The target is the response regulator receiver protein from Noviherbaspirillum denitrificans.

Target sequence: MARILIVEDNPANMKLAALVLSSAGHAVIQASTAREGIALALSERPELVLMDMQLPDMDGMEATRILKAAPETSGIPVIAVTASAMKGDKERVLEVCDHYIEKPISYKSLIAEIANITR

Starting nanobody, numbered sequentially along the chain: QVQLVETGGGLVQAGGSLRLSCAASGRTFGIGKMAWFRQAPGTEREFVALIFRSGEAYYADSVKGRFVISRDNDKNMAYLQMNSLKSEDTAIYYCGAVRLGGTVSLEYGSGFDYWGQGTQVTVSS

In silico complex, binder last:
Amino acid sequence: MARILIVEDNPANMKLAALVLSSAGHAVIQASTAREGIALALSERPELVLMDMQLPDMDGMEATRILKAAPETSGIPVIAVTASAMKGDKERVLEVCDHYIEKPISYKSLIAEIANITR
Amino acid sequence: QVQLVETGGGLVQAGGSLRLSCAASGRTFGIGKMAWFRQAPGTEREFVALIFRSGEAYYADSVKGRFVISRDNDKNMAYLQMNSLKSEDTAIYYCGAVRLGGTVSLEYGSGFDYWGQGTQVTVSS
Repeated sequence: MARILIVEDNPANMKLAALVLSSAGHAVIQASTAREGIALALSERPELVLMDMQLPDMDGMEATRILKAAPETSGIPVIAVTASAMKGDKERVLEVCDHYIEKPISYKSLIAEIANITR
Repeated sequence: QVQLVETGGGLVQAGGSLRLSCAASGRTFGIGKMAWFRQAPGTEREFVALIFRSGEAYYADSVKGRFVISRDNDKNMAYLQMNSLKSEDTAIYYCGAVRLGGTVSLEYGSGFDYWGQGTQVTVSS
């Protein structure tokens, strides 16, 4: 069991991700914007962040860099969730994230990777 | 603390192949990304390949299609299969690792928490 923050603005995507991860035994914290996600990462200190790269208020990579710059959250692993067309941003994902997943998400693979990261 | 040890280097003729291994020992729980860098005399340390804990890999353009990075998380090993070797691949090859959550730079390997001492690869023409 891990405390996982999901940062996702699409309600259907959030509902599915939250259901799948909670059914796998994880505690899920939900944020619908990057700013909310940053605030919850600081206050809730999750063990892992699932960060959608496409968010309404800022680029998910920028949100990730903010988390990595703050001492309280810099050690939290981040899995980037991205559309398949990430050509220009791949190097940045490689440098700051612990994994990335292209949409549509294979939740079986995601559950396995979360288990590897958190224990 | 983690110790990294590279093996598998040696002398090989151009067009040949080598397989490098990187063994992690010590407190290896939570090792995240692993990477290979190389350094030839008189040059800066150069990125070769990086692998996420998930197995997703990324390569420098100079080695794409010829080198394959892989890892075994249960054994705390990383590997570099080097095929179609060229004289310009001659270098000391270093294995690097960073803890989960860590940030790195691919340019010269800033941010990697652990480095091995390197293994020499020499490609003769």

All structures and binding changes here are computed predictions, not experimental observations.

## Design 1: R53K

The binder's R53, in CDR2, hydrogen bonds to the backbone of target N116. Next to the starting design, the R53K variant is predicted to bind the target better. Lysine keeps the hydrogen bond and also packs against N116, perhaps because its slimmer tip lets the chain lie closer. This becomes the running best.

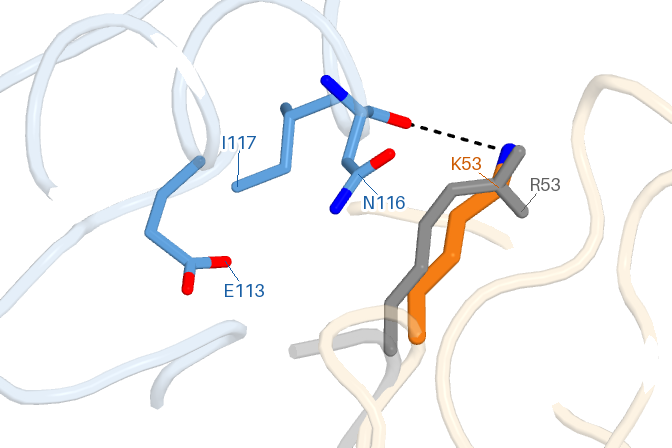
R53K beside target E113, N116 and I117, with the old side chain gray, the new one orange and target residues blue. The close-ups each come from a single predicted structure, whose polar contacts are dashed; a bond that most other predictions lack is treated as absent in the text.

## Design 2: F52W and L100N

In CDR2, F52 rests against target L94, D98, H99 and Y100, while the binder's L100, in CDR3, touches target I117. The complex with the F52W/L100N variant is predicted to be far weaker than the running best, and no reliable binding mode emerges. Tryptophan may crowd its site, or asparagine may be too polar for I117; the pair cannot tell us which.

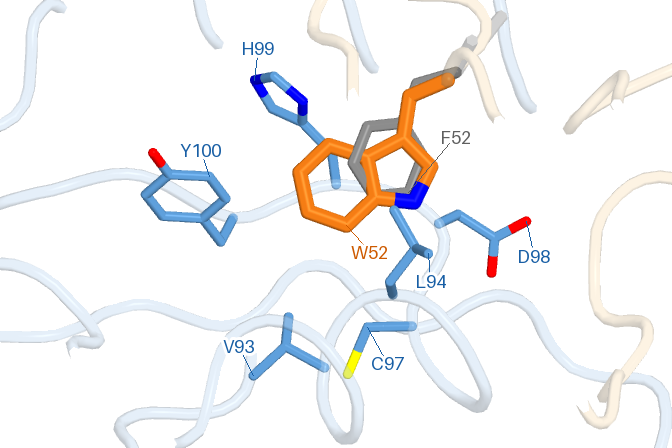
F52W with target L94, D98, H99 and Y100.

## Design 3: F29R

The ring of F29, in CDR1, lies against target R119. With F29R, the predicted affinity falls. The new arginine only grazes R119, and although binder E56 picks up contact with target H99, K53 loses its hydrogen bond to N116. A positive charge is probably a poorer neighbour for R119 than an aromatic ring.

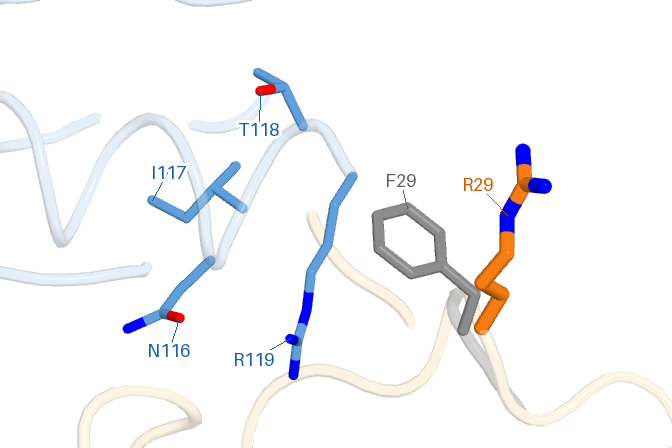
F29R near target N116, I117, T118 and R119.

## Design 4: S54K and G101M

In CDR2, S54 touches and hydrogen bonds to target H99. In CDR3, the backbone of G101 hydrogen bonds to target K68 and D98. Next to the running best, the S54K/G101M variant is predicted to bind far worse, and it cannot be placed on the target with confidence. Both changes put long side chains where small residues make close polar contacts, so either could be responsible.

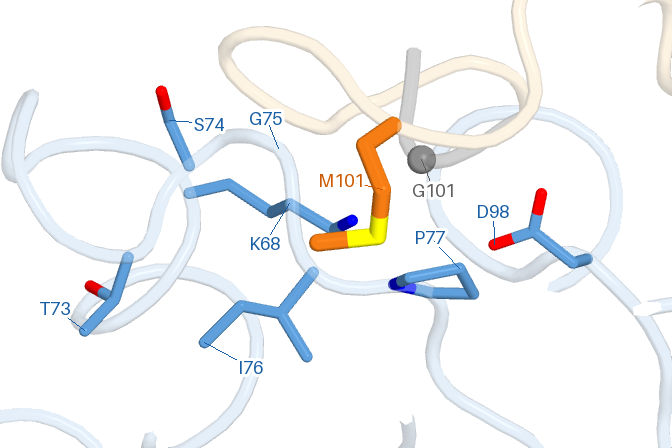
G101M, laid onto the earlier design's pose, with target K68, P77 and D98.

## Design 5: L100K

Here the binder's L100, which leans on target I117, changes alone. The modelled L100K complex is far weaker than the running best and has no dependable geometry. Target D98 is nearby, but that evidently does not make a positive charge welcome. I infer that this position needs nonpolar packing against I117.

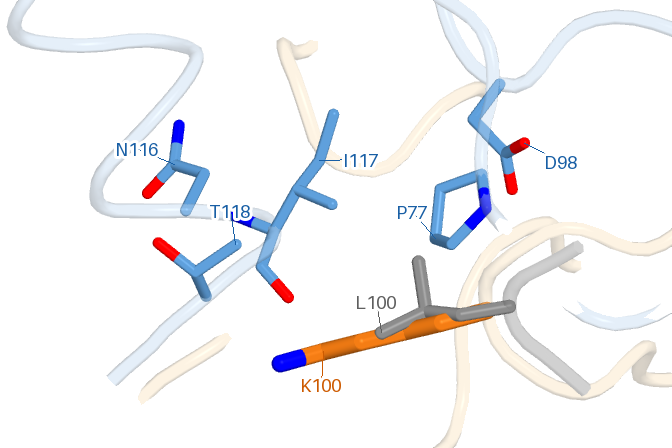
L100K, laid onto the earlier design's pose, with target P77, D98 and I117.

## Design 6: T103R

T103, in CDR3, sits against target V96. With T103R, the computed affinity falls steeply, and the binder's placement becomes uncertain. Threonine's compact side chain suits a valine, whereas arginine is long and charged and could be repelled by nearby target R65 and K68.

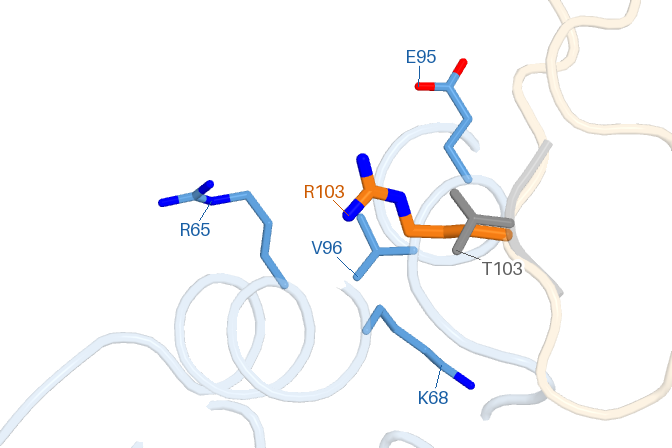
T103R with target R65, K68, E95 and V96.

## Design 7: L100P

Proline now replaces the binder leucine that contacts target I117. Next to the running best, the L100P variant is predicted to bind far worse. It merely brushes target G75, P77, D98 and I117. Being nonpolar is apparently not enough: proline has little reach, and it may also constrain the backbone just before G101.

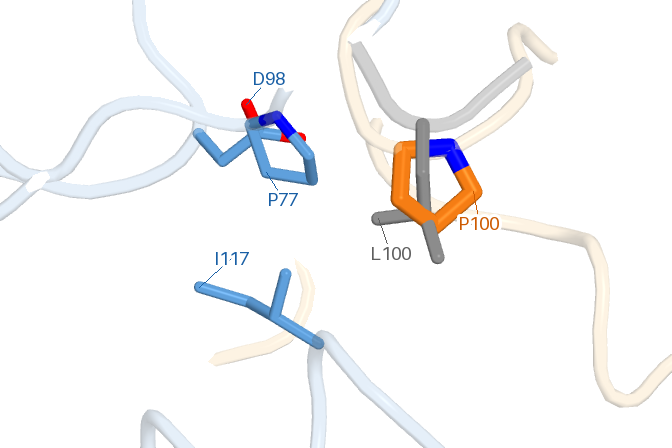
L100P with target P77, D98 and I117.

## Design 8: F52Y and G101I

The binder's F52 covers target L94, D98, H99 and Y100, and its G101 makes backbone hydrogen bonds to target K68 and D98. The F52Y/G101I complex is predicted to hold together far less tightly than the running best, with no convincing arrangement of the partners. A branched side chain could keep CDR3 from approaching closely, but the added hydroxyl at 52 remains a suspect too.

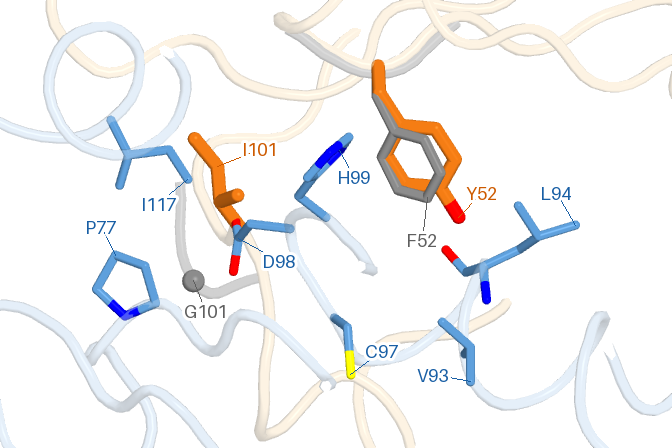
G101I and F52Y, laid onto the earlier design's pose, with target P77, L94, D98 and H99.

## Design 9: L106S

L106, in CDR3, lies across target L94 and E95, and its backbone hydrogen bonds to E95. With L106S, the predicted affinity drops sharply, and the model finds no trustworthy pose. Serine could in principle make the same backbone bond, so the likely loss is leucine's nonpolar contact with this helix.

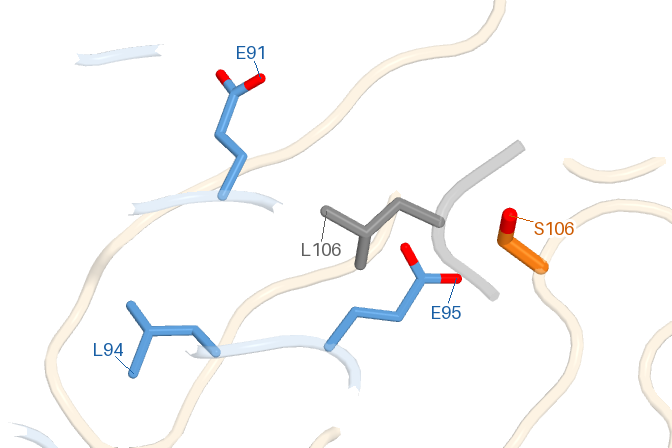
L106S with target E91, L94 and E95.

## Design 10: L106H

Histidine takes the place of the same binder leucine, which packs against target L94 and E95. Next to the running best, the L106H variant is expected to bind far worse, again without a credible pose. Histidine offers more bulk than serine but is flat and polar, which suggests that the site needs aliphatic character as well as size.

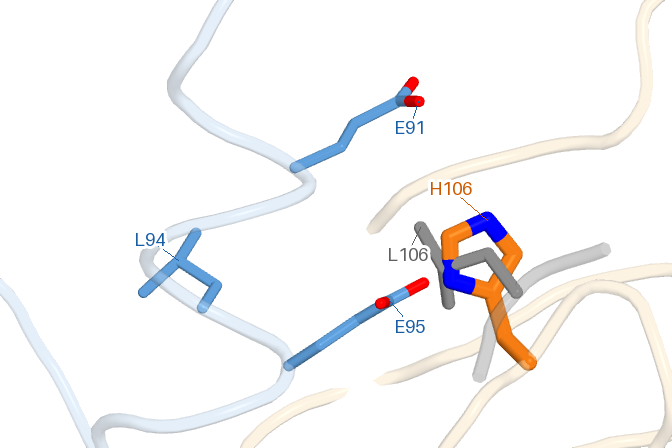
L106H with target E91, L94 and E95.

## Design 11: L100I and S105G

In CDR3, L100 contacts target I117, and S105 only skims target E95. The complex with the L100I/S105G variant is predicted to be tighter than the running best. Isoleucine retains I117 and adds target P77, glycine still hardly meets E95, and binder T103 loses its contact with target V96. The wider nonpolar contact is a plausible explanation, although glycine could also help the loop settle. Both changes carry forward in the new running best.

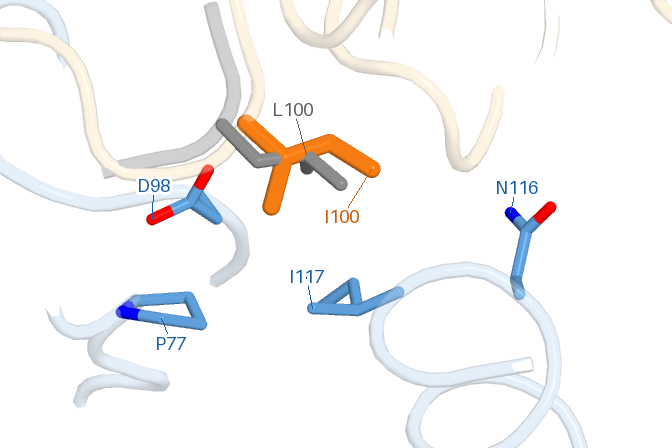
L100I with target P77, D98, N116 and I117.

## Design 12: F29Y and L106K

In the running best, F29 lies along target N116, I117, T118 and R119, while L106 packs on target L94 and E95 and makes its backbone bond to E95. With F29Y and L106K, the modelled affinity falls a long way, and no binding mode is well supported. Losing leucine would fit the serine and histidine results, even with glutamates nearby for lysine to pair with, but tyrosine's share is unknown.

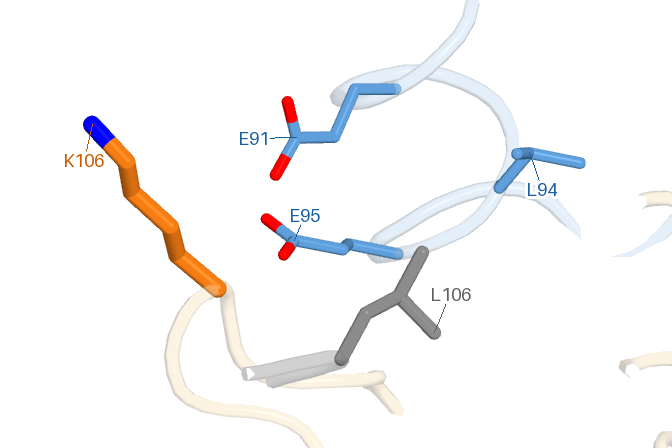
L106K, laid onto the earlier design's pose, with target E91, L94 and E95.

## Design 13: K33R

K33, in CDR1, hydrogen bonds to the backbone of target L94, E95 and C97, where a helix ends. Next to the running best, the K33R variant is predicted to bind better. Arginine preserves those bonds and adds a salt bridge to target D98. Its broad guanidinium group can probably serve the backbone carbonyls and the carboxylate at once. This becomes the running best.

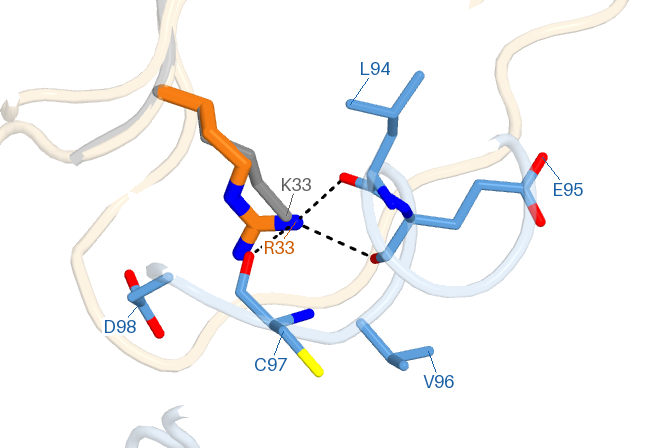
K33R with target L94, E95, C97 and D98.

## Design 14: G105N

The binder's G105 makes only glancing contact with target E95. The G105N complex is predicted to be about as tight as the running best. Asparagine also makes little contact with E95, so this position seems tolerant and does not appear to need glycine's flexibility. The running best keeps G105.

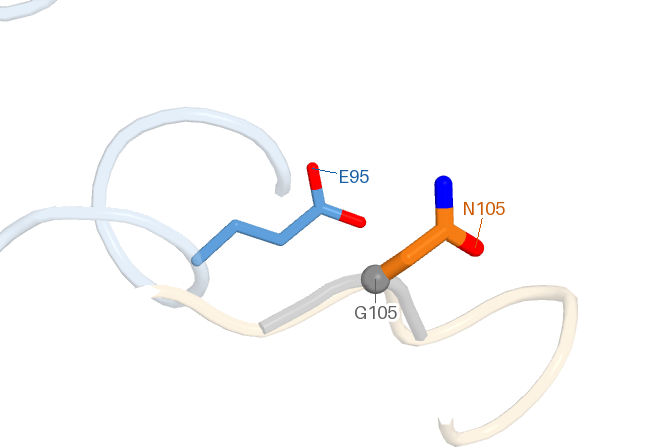
G105N beside target E95.

## Design 15: S110G

S110, further along CDR3, has no persistent contact with the target. With S110G, the predicted affinity falls heavily, and the complex is no longer confidently modelled. The interface contacts do not explain this. Serine may help hold the loop in shape, but that is conjecture.

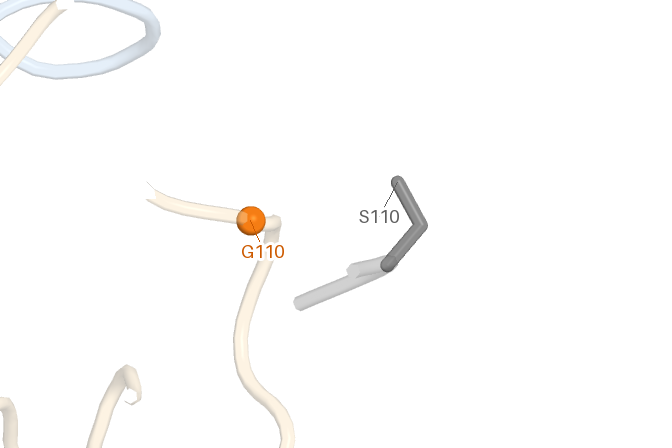
S110G, laid onto the earlier design's pose, with no target residue close enough to be drawn.

## Design 16: E56W

E56, in CDR2, packs against target Y100 and hydrogen bonds to it. Next to the running best, the E56W variant is predicted to bind far worse. Tryptophan finds no lasting contact, and a new hydrogen bond from binder Y58 to target E91 does not compensate. The site probably prefers a flexible hydrogen-bond acceptor to a bulky ring.

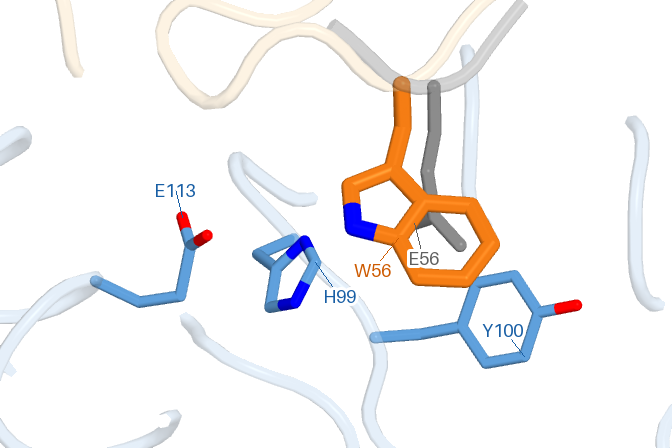
E56W with target H99, Y100 and E113.

## The best design and what the target wants

The best design overall is design 13, which carries K33R, R53K, L100I and S105G. It is predicted to bind far better than the starting nanobody, with a confidently modelled interface.

Final sequence: QVQLVETGGGLVQAGGSLRLSCAASGRTFGIGRMAWFRQAPGTEREFVALIFKSGEAYYADSVKGRFVISRDNDKNMAYLQMNSLKSEDTAIYYCGAVRIGGTVGLEYGSGFDYWGQGTQVTVSS

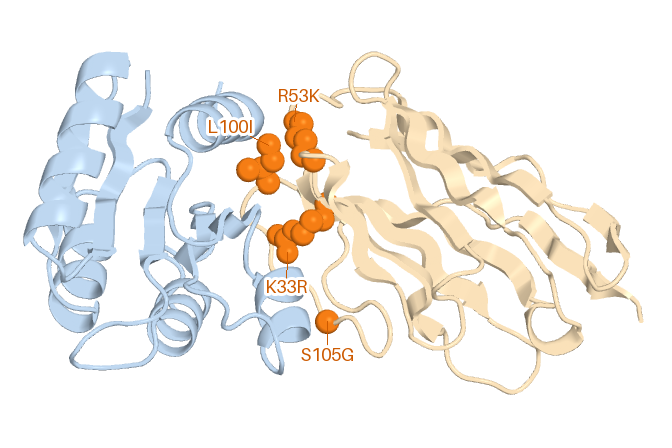
The whole final complex, with the target pale blue, the binder pale orange and the side chains that differ from the start as orange spheres.

The predictions favor a binder that grips the target from L94 to Y100, where a helix gives way to a strand. Arginine at binder position 33 suits the exposed backbone and D98. The backbone of CDR3 adds hydrogen bonds, from G101 to target K68 and D98 and from V104 and L106 to target E95.

Around this polar centre, the models favor aliphatic side chains: isoleucine at binder 100 against target P77 and I117, and leucine at 106 against target E91, L94 and E95. In CDR2, the aromatic F52 and Y58 cover target L94 and Y100, lysine at 53 fits against target N116, and S54 and E56 hydrogen bond to target H99 and Y100, respectively. Y58 and V104 were never varied, and F52, S54 and G101 changed only in pairs, so their individual requirements are less certain.

The predictions argue against polar or charged replacements at binder 100 and 106, proline at 100, arginine at 29 or 103, tryptophan at 56, and glycine at 110, even though that position has no steady contact with the target. Position 105 appears to allow some freedom. Overall, they favor conservative changes that keep the existing interactions and reach a neighbouring group.